A valine in a strand of the target, an ABM domain-containing protein from Chloroflexota, offers its backbone for hydrogen bonding to a nanobody's CDR3 loop. Beside it lie several glutamates and a helical surface that meets CDR2. All structures and changes in binding described here come from computation, and none has been checked by experiment.

Target: MISLHVYFNPKSGHEKSLENGISEKWITAMAKQKGFLKAVLLKKFEDSSLIKAGGKTPENVFEVISYWNSEEERLAWVAKPIHDQVFNPLIEISEEVSFTLQNVKHVWKF

Starting nanobody: QVQLQESGGGLVQAGGSLRLTCALSERLSSSWLLGWFRQPPGKEREFVASLYGSRAVTHYTDSVKGRFTISRDNAENTLYLQMNSLKTEDTAVYYCAASRSVFSRKEKRYDYWGQGTQVTVSS

The two are predicted to dock like this:
Amino acid sequence: MISLHVYFNPKSGHEKSLENGISEKWITAMAKQKGFLKAVLLKKFEDSSLIKAGGKTPENVFEVISYWNSEEERLAWVAKPIHDQVFNPLIEISEEVSFTLQNVKHVWKF
Amino acid sequence: QVQLQESGGGLVQAGGSLRLTCALSERLSSSWLLGWFRQPPGKEREFVASLYGSRAVTHYTDSVKGRFTISRDNAENTLYLQMNSLKTEDTAVYYCAASRSVFSRKEKRYDYWGQGTQVTVSS
């Protein structure tokens, strides 16, 4: 099991449209894919509250974490034309987009 | 080490065409974000175009859409900028650049840069 972390900074005036495009288009298509497990859309915590808590301020406004059974299945999704159809419009309204991958070592259920 | 080198700049009349070439070191894979930036006389360096991934997903600044085309030849390790219908406003030093990002319009997100090639568009 792996996690994909995608980081977004919207173009000025496009924060709401980017959030909507992520949830309504990109995640909706992703959730239908073989090997998809779950996704979480995160928005940056309020800066002054995070600084008061002693936390590091992230450079991204949004983070999407998706969990996949395997990297092979995630790559199969990325290779599909529907991936570009739902993801490329998000890039067009962004200043920056980046990602990283991590291995899921353990999951705790309570 | 990652290395980039531009060529193909020169003097051209307005309405003309040029093709810029960026030689990429063998360490650059198809998973890199590749970009063209330009620095007009007396101005800061600005984003022109980018290309990402094996499917060559492209993005352009508005002022060059429909006139400029970014492309890559993976076999030759070469990035191109085809510039058509050139305007005097396109006069600049053109730079190719590389990043580990998916997309950025900001020069600070590009870690590797060429030395630049001059493009001068005369009226």
């Amino acid at each position: 099991m792996i996690s994909l972390h995608v980081y977004f900074n919207p173009k000025s005036g496009h924060e709401k449209s980017l959030e909507n495009g992520i949830s309504e288009k990109w995640i909706t298509a992703m959730a239908k894919q073989k090997g998809f497990l779950k996704a979480v859309l995160l928005k940056k915590f309020e800066d002054s509250s995070l600084i008061k808590a002693g936390g590091k301020t992230p450079e991204n406004v949004f983070e999407v974490i998706s969990y996949w059974n395997s990297e092979e299945e995630r790559l199969a999704w990325v290779a599909k034309p529907i991936h570009d159809q739902v993801f490329n419009p998000l890039i067009e309204i962004s200043e920056e987009v980046s990602f990283t991958l991590q291995n899921v070592k353990h999951v705790w259920k309570f | 080490q990652v290395q980039l080198q531009e060529s193909g700049g020169g003097l051209v009349q307005a309405g003309g065409s040029l093709r810029l070439t960026c030689a990429l070191s063998e360490r650059l894979s198809s998973s890199w974000l590749l970009g063209w930036f330009r620095q007009p006389p007396g101005k800061e360096r600005e984003f022109v175009a980018s290309l990402y991934g094996s499917r060559a997903v492209t993005h352009y600044t508005d002022s060059v859409k429909g006139r400029f085309t970014i492309s890559r030849d993976n076999a030759e390790n070469t990035l191109y900028l085809q510039m058509n219908s050139l305007k005097t406003e396109d006069t600049a030093v053109y730079y190719c650049a590389a990043s580990r990002s998916v997309f950025s319009r900001k020069e600070k997100r590009y870690d590797y840069w060429g030395q630049g090639t001059q493009v001068t568009v005369s009226s």

Residues are numbered sequentially along each chain. At the start, binder V102 and F103 pair with the backbone of that valine, target V97, while binder R109 forms salt bridges with target E59 and E96. In CDR2, binder R55 reaches target V78, A79 and D84. Each trial edits the best design so far, called the parent.

In trial 1, S101H and R109L, both in CDR3, may render the binder far less potent than the parent in predicted binding. S101 hydrogen-bonds to the backbone of target V97, and leucine cannot reproduce the salt bridges of R109. The variant has no reliable pose, so neither added bulk nor lost charge can be singled out.

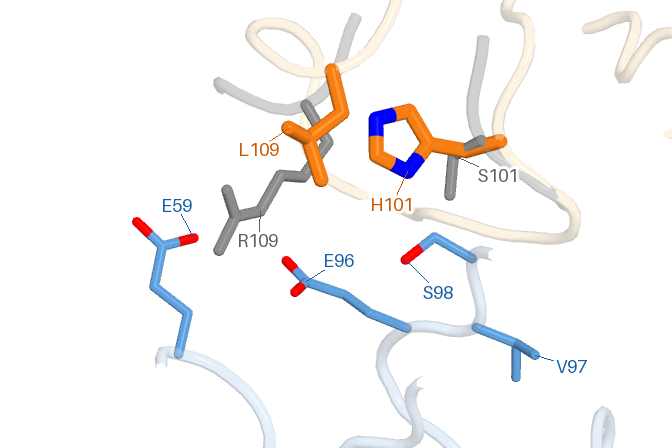
R109L and S101H near target E59, E96, V97 and S98, with old side chains gray, new ones orange and target residues blue. These views use one predicted model apiece and draw its polar contacts as dashes; a bond that most other predictions lack is treated as absent in the text.

Trial 2 combines Y52S in CDR2 with R109K, which in this model appear to leave the binder worse at binding. Y52 only grazes target F99, and lysine preserves the charge at 109, yet the complex becomes uncertain. The parent's contacts offer no clear explanation.

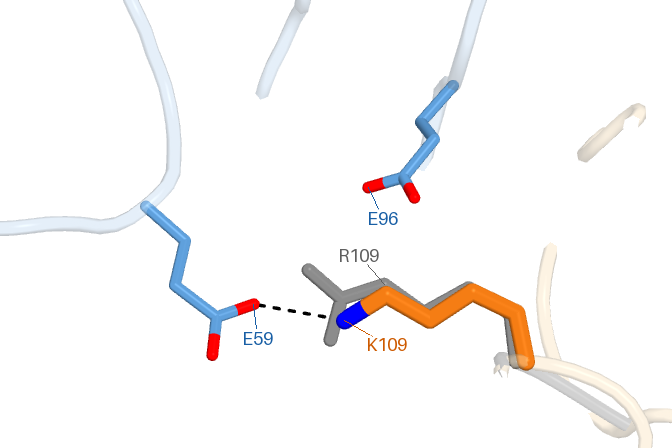
R109K beside target E59 and E96.

In the presence of F103V and R109N, trial 3, predicted binding appears essentially unaffected. V103 keeps the backbone bond to target V97 and extends its packing from I91 and E95 to E96 and V97. N109 gives up both salt bridges, and binder R55 loses its bridge to target D84, while binder V57, H59 and V102 gain contacts with target I91. Gains and losses may cancel, and the parent stays.

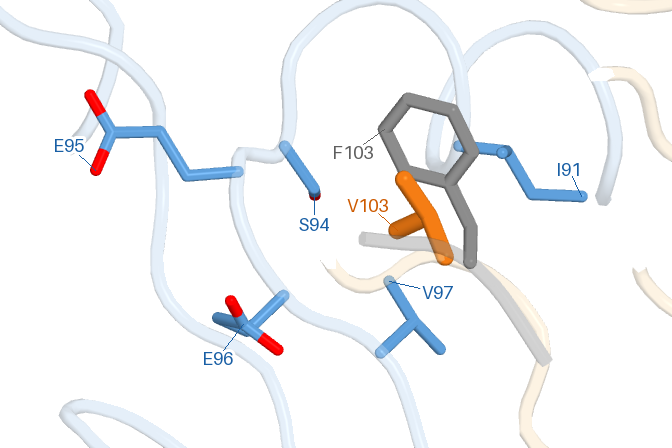
F103V among target I91, E95, E96 and V97.

Trial 4 introduces R105Y and R109K, which may make the modelled binding far weaker. Binder R105 lies near the like charge of target K11 and shares a backbone hydrogen bond with target E95. Tyrosine removes the charge, but its ring may fit poorly here; no dependable pose is available to check.

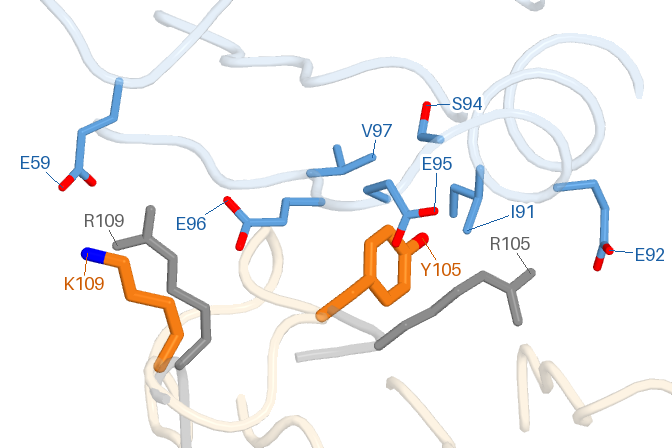
R105Y and R109K laid onto the parent's pose, near target E59, E95 and E96.

In the model of trial 5, S104N and R109K appear to leave the binder much worse at binding. Binder S104 merely brushes target E95 and E96, and the variant cannot be placed with confidence. So light a contact does not account for so large a change.

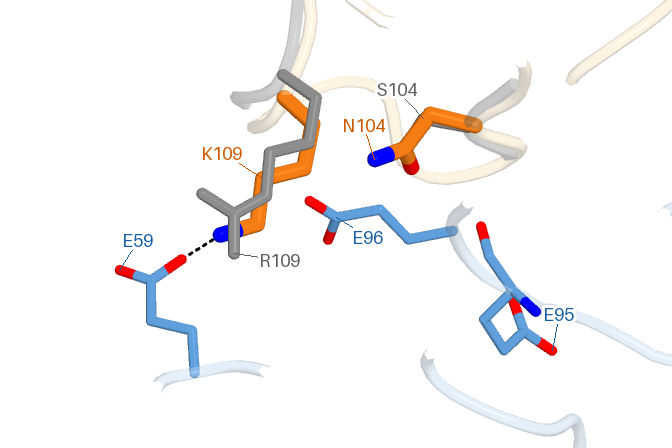
R109K and S104N near target E59, E95 and E96.

With V102I and F103V in trial 6, predicted binding appears enhanced. Both positions keep their backbone bonds to target V97. I102, one carbon larger, gives up contact with target S98 but adds F87 and I91, while V103 packs against I91, E96 and V97. Binder Y52 and V57 also settle against target I91, and H59 gains a hydrogen bond to the backbone of target S94. Binder R105 loses both its backbone bond and its proximity to target K11. Fuller coverage of the hydrophobic patch probably helps, and both edits pass into the new parent.

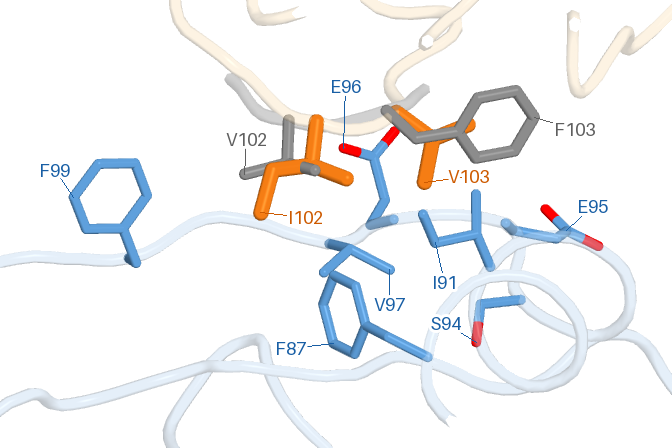
V102I and F103V against target F87, I91, V97 and F99.

Trial 7 makes Y52H and S104G, which may render the binder far less potent in the prediction. In this parent, Y52 rests on target I91 and S104 hydrogen-bonds to target E96. Histidine offers less nonpolar surface, and glycine lacks the hydroxyl and loosens the loop. Either could explain why no convincing pose emerges.

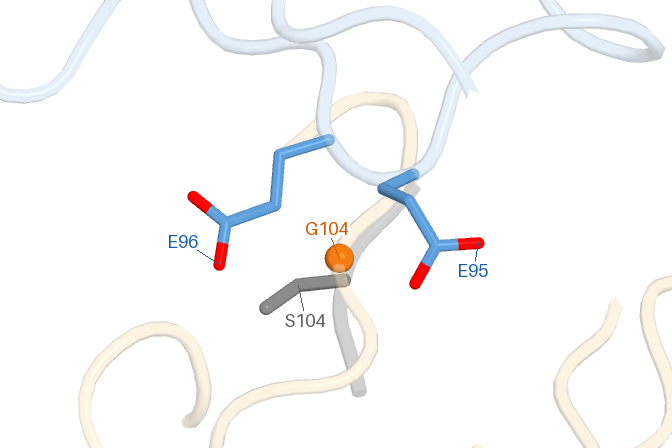
S104G beside target E95 and E96.

In the model of trial 8, H59F and R105L appear to leave binding much poorer. Binder R105 now scarcely meets the target, but H59 hydrogen-bonds to the backbone at target I91 and S94. Phenylalanine keeps a ring without the nitrogens for such bonds, a plausible cost, although the pose is too uncertain to show it.

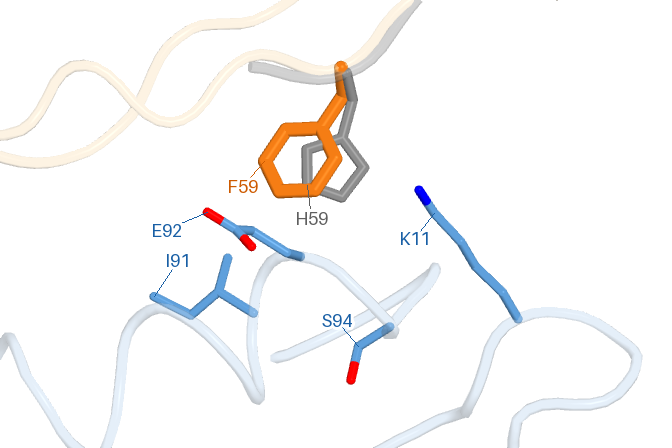
H59F laid onto the parent's pose, near target K11, I91, E92 and S94.

In the presence of S54R and R109K, trial 9, computed binding appears greatly enhanced. In CDR2, S54 hardly reaches target D84, whereas the long, charged R54 forms a salt bridge with it, packs against A79 and hydrogen-bonds to the backbone of V78. These are the contacts that binder R55 made at the start. K109 simply keeps the bridge to target E59, so R54 is the likelier contributor, though it is not tested alone. Both edits are carried forward.

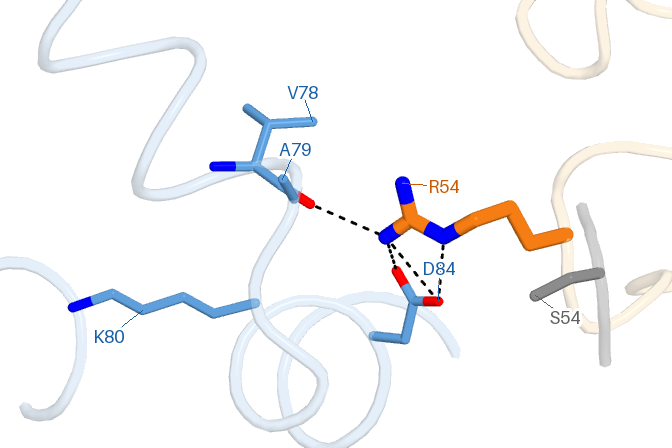
S54R beside target V78, A79, K80 and D84.

In trial 10, R55H and H59L may render the binder far less potent than this new parent in predicted binding. H55 still packs against target D84 and adds a hydrogen bond, and binder R105 gains a salt bridge with target E95. L59, however, loses the packing on target I91 and both backbone bonds, and binder V57 leaves target E92. The losses around position 59 seem to outweigh the gains.

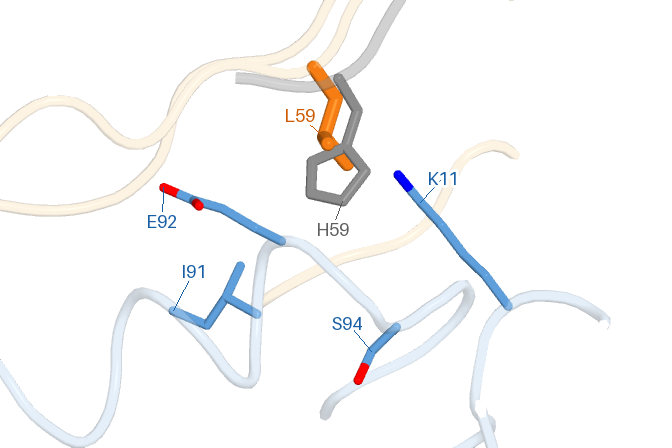
H59L near target K11, I91, E92 and S94.

Trial 11 pairs I102Q with S104I, which in this model appear to leave the binder much worse at binding. Glutamine brings a polar amide to the position facing target F87, I91, V97 and F99, while isoleucine removes the hydroxyl available to target E96. Both look like chemical mismatches, but the variant has no trustworthy pose.

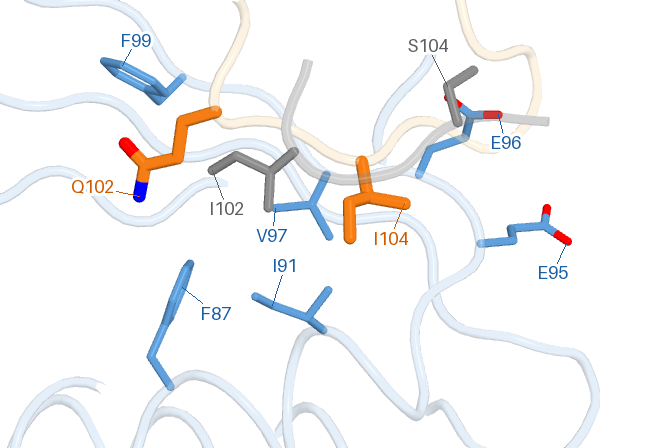
I102Q and S104I laid onto the parent's pose, near target F87, I91, E96, V97 and F99.

With R55K and V103I in trial 12, predicted binding appears sharply diminished. Where R55 packs against target D84, K55 only skims D84 and N88. I103 retains the backbone bond to target V97 but loses contact with E95, which instead forms a salt bridge with binder R105. These modest shifts explain the size of the drop only partly.

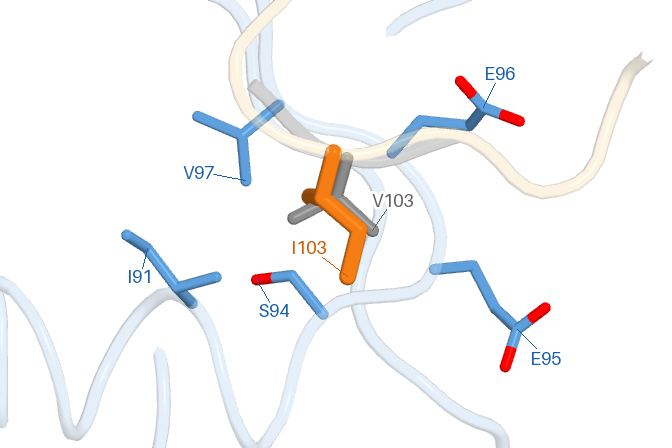
V103I among target I91, E95, E96 and V97.

Trial 13 introduces V57F and R105K, which may make the binder far less potent in the model. F57 touches target N88, I91 and E92 just as valine does, and K105 is no longer close to target K11. Elsewhere, binder R54 loses its bonds to target V78 and D84, and H59 its bond to target S94. The bulky ring may displace its CDR2 neighbours.

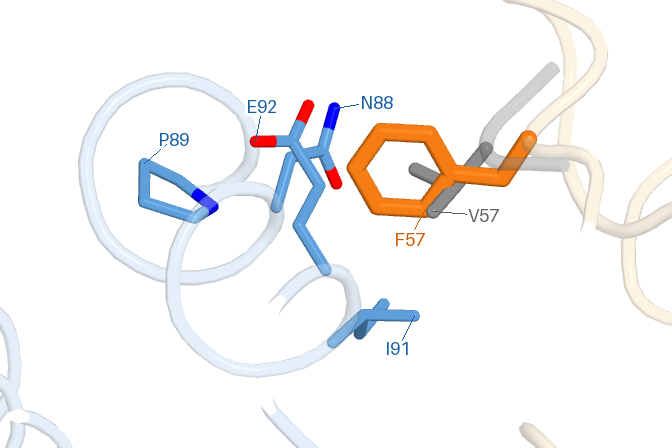
V57F against target N88, P89, I91 and E92.

In the model of trial 14, R54S and I102V, which restore two starting residues, appear to leave the binder worse at binding. S54 has no lasting contact with the target, and V102 keeps its backbone bond but no longer reaches target F87. This fits a benefit from the longer side chains without separating their shares.

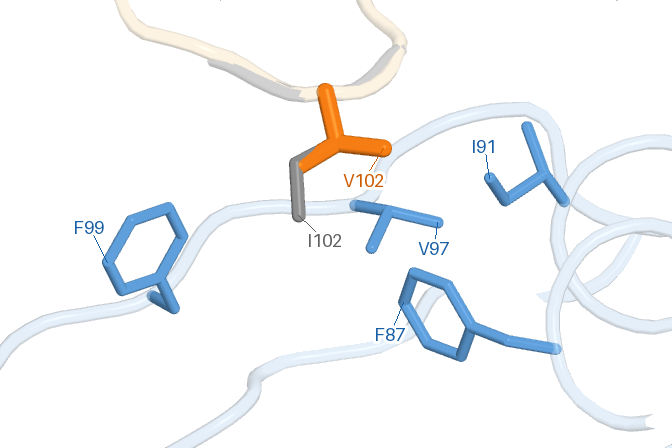
I102V near target F87, I91, V97 and F99.

In the presence of V103L and K106R, trial 15, predicted binding appears greatly diminished. V103 contacts target I91 and the strand from E95 to V97, and K106 lies against target E96. Both edits conserve chemical class, yet the model finds no secure placement. Side-chain shape may matter here, but the contacts do not settle it.

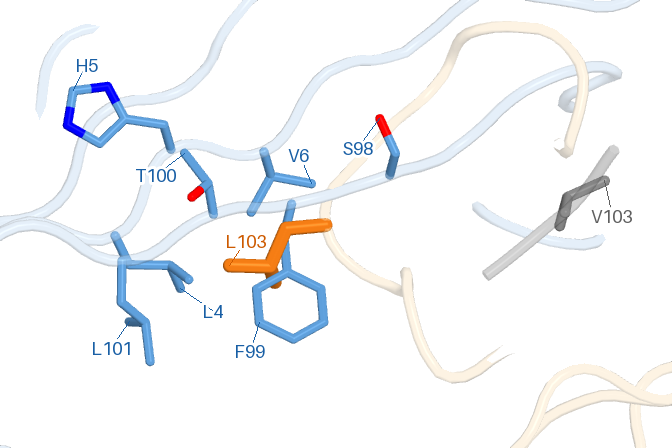
V103L laid onto the parent's pose, with target L4 to V6 and S98 to L101.

In trial 16, S101H and S104R may render the binder much less potent in predicted binding. S101 lightly touches target V97 and S98, and S104 hydrogen-bonds to target E96. Although arginine might seem suited to a glutamate, the pose becomes unreliable. Larger residues may crowd the stretch that pairs with the target's strand.

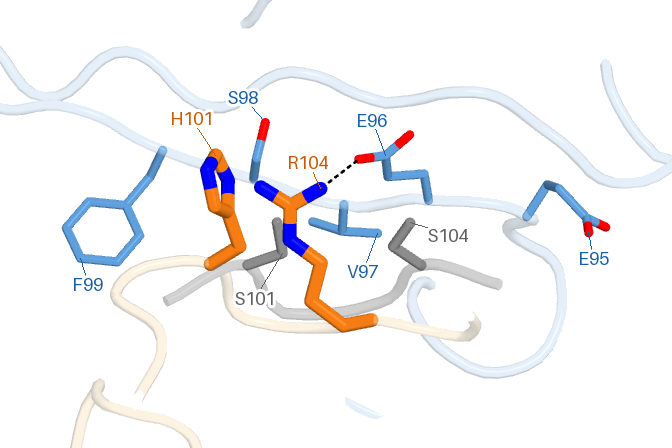
S104R and S101H along target E95 to F99.

Trial 17 combines H59Y with S101N, which in this model appear to leave binding far weaker. N101 makes the same faint contacts as serine. Y59 packs against target K11 and abandons I91 and S94, while binder V57 loses target E92 and V103 loses target E95. Tyrosine can donate a hydrogen bond, but its hydroxyl probably sits too far out to replace histidine's nitrogens.

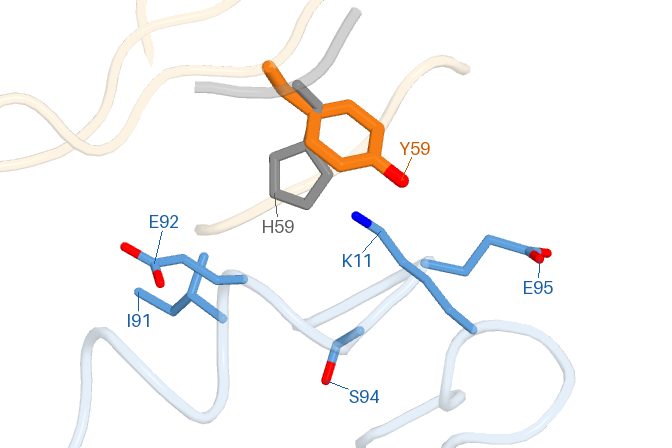
H59Y near target K11, I91, E92, S94 and E95.

The best design overall is that of trial 9, carrying S54R, V102I, F103V and R109K. It is predicted to bind far better than the starting nanobody, with moderate confidence in the modelled interface.

Final nanobody: QVQLQESGGGLVQAGGSLRLTCALSERLSSSWLLGWFRQPPGKEREFVASLYGRRAVTHYTDSVKGRFTISRDNAENTLYLQMNSLKTEDTAVYYCAASRSIVSRKEKKYDYWGQGTQVTVSS

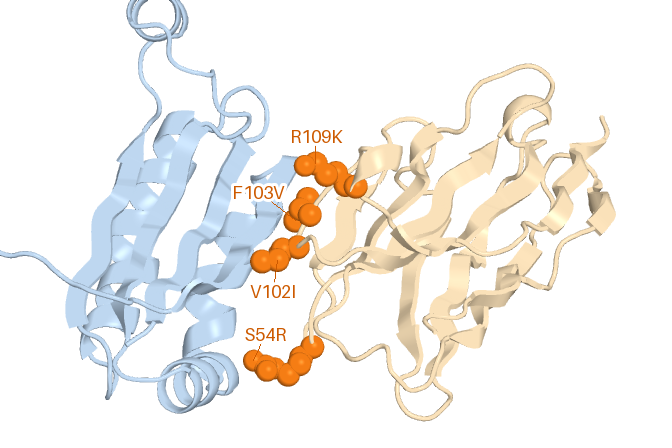
The final complex, with the target pale blue, the binder pale orange and side chains that differ from the start as orange spheres.

For this target, the predictions favor a CDR3 that pairs with the backbone of target V97 through branched hydrophobic residues, isoleucine at binder position 102 and valine at 103, covering target F87, I91 and F99. In CDR2, they favor arginine at 54 to reach target V78 and D84, arginine at 55 beside it, and histidine at 59 for the backbone at target I91 and S94. Tyrosine at 52 and a compact valine at 57 complete the packing around target I91. Lysine at binder position 109 pairs with target E59, though evidence that this charge is needed is mixed.

The predictions discourage replacing binder H59 or the small serines at 101 and 104, adding polarity at 102, or enlarging the valines at 57 and 103. Because every trial changes two residues, these preferences remain inferences about individual positions.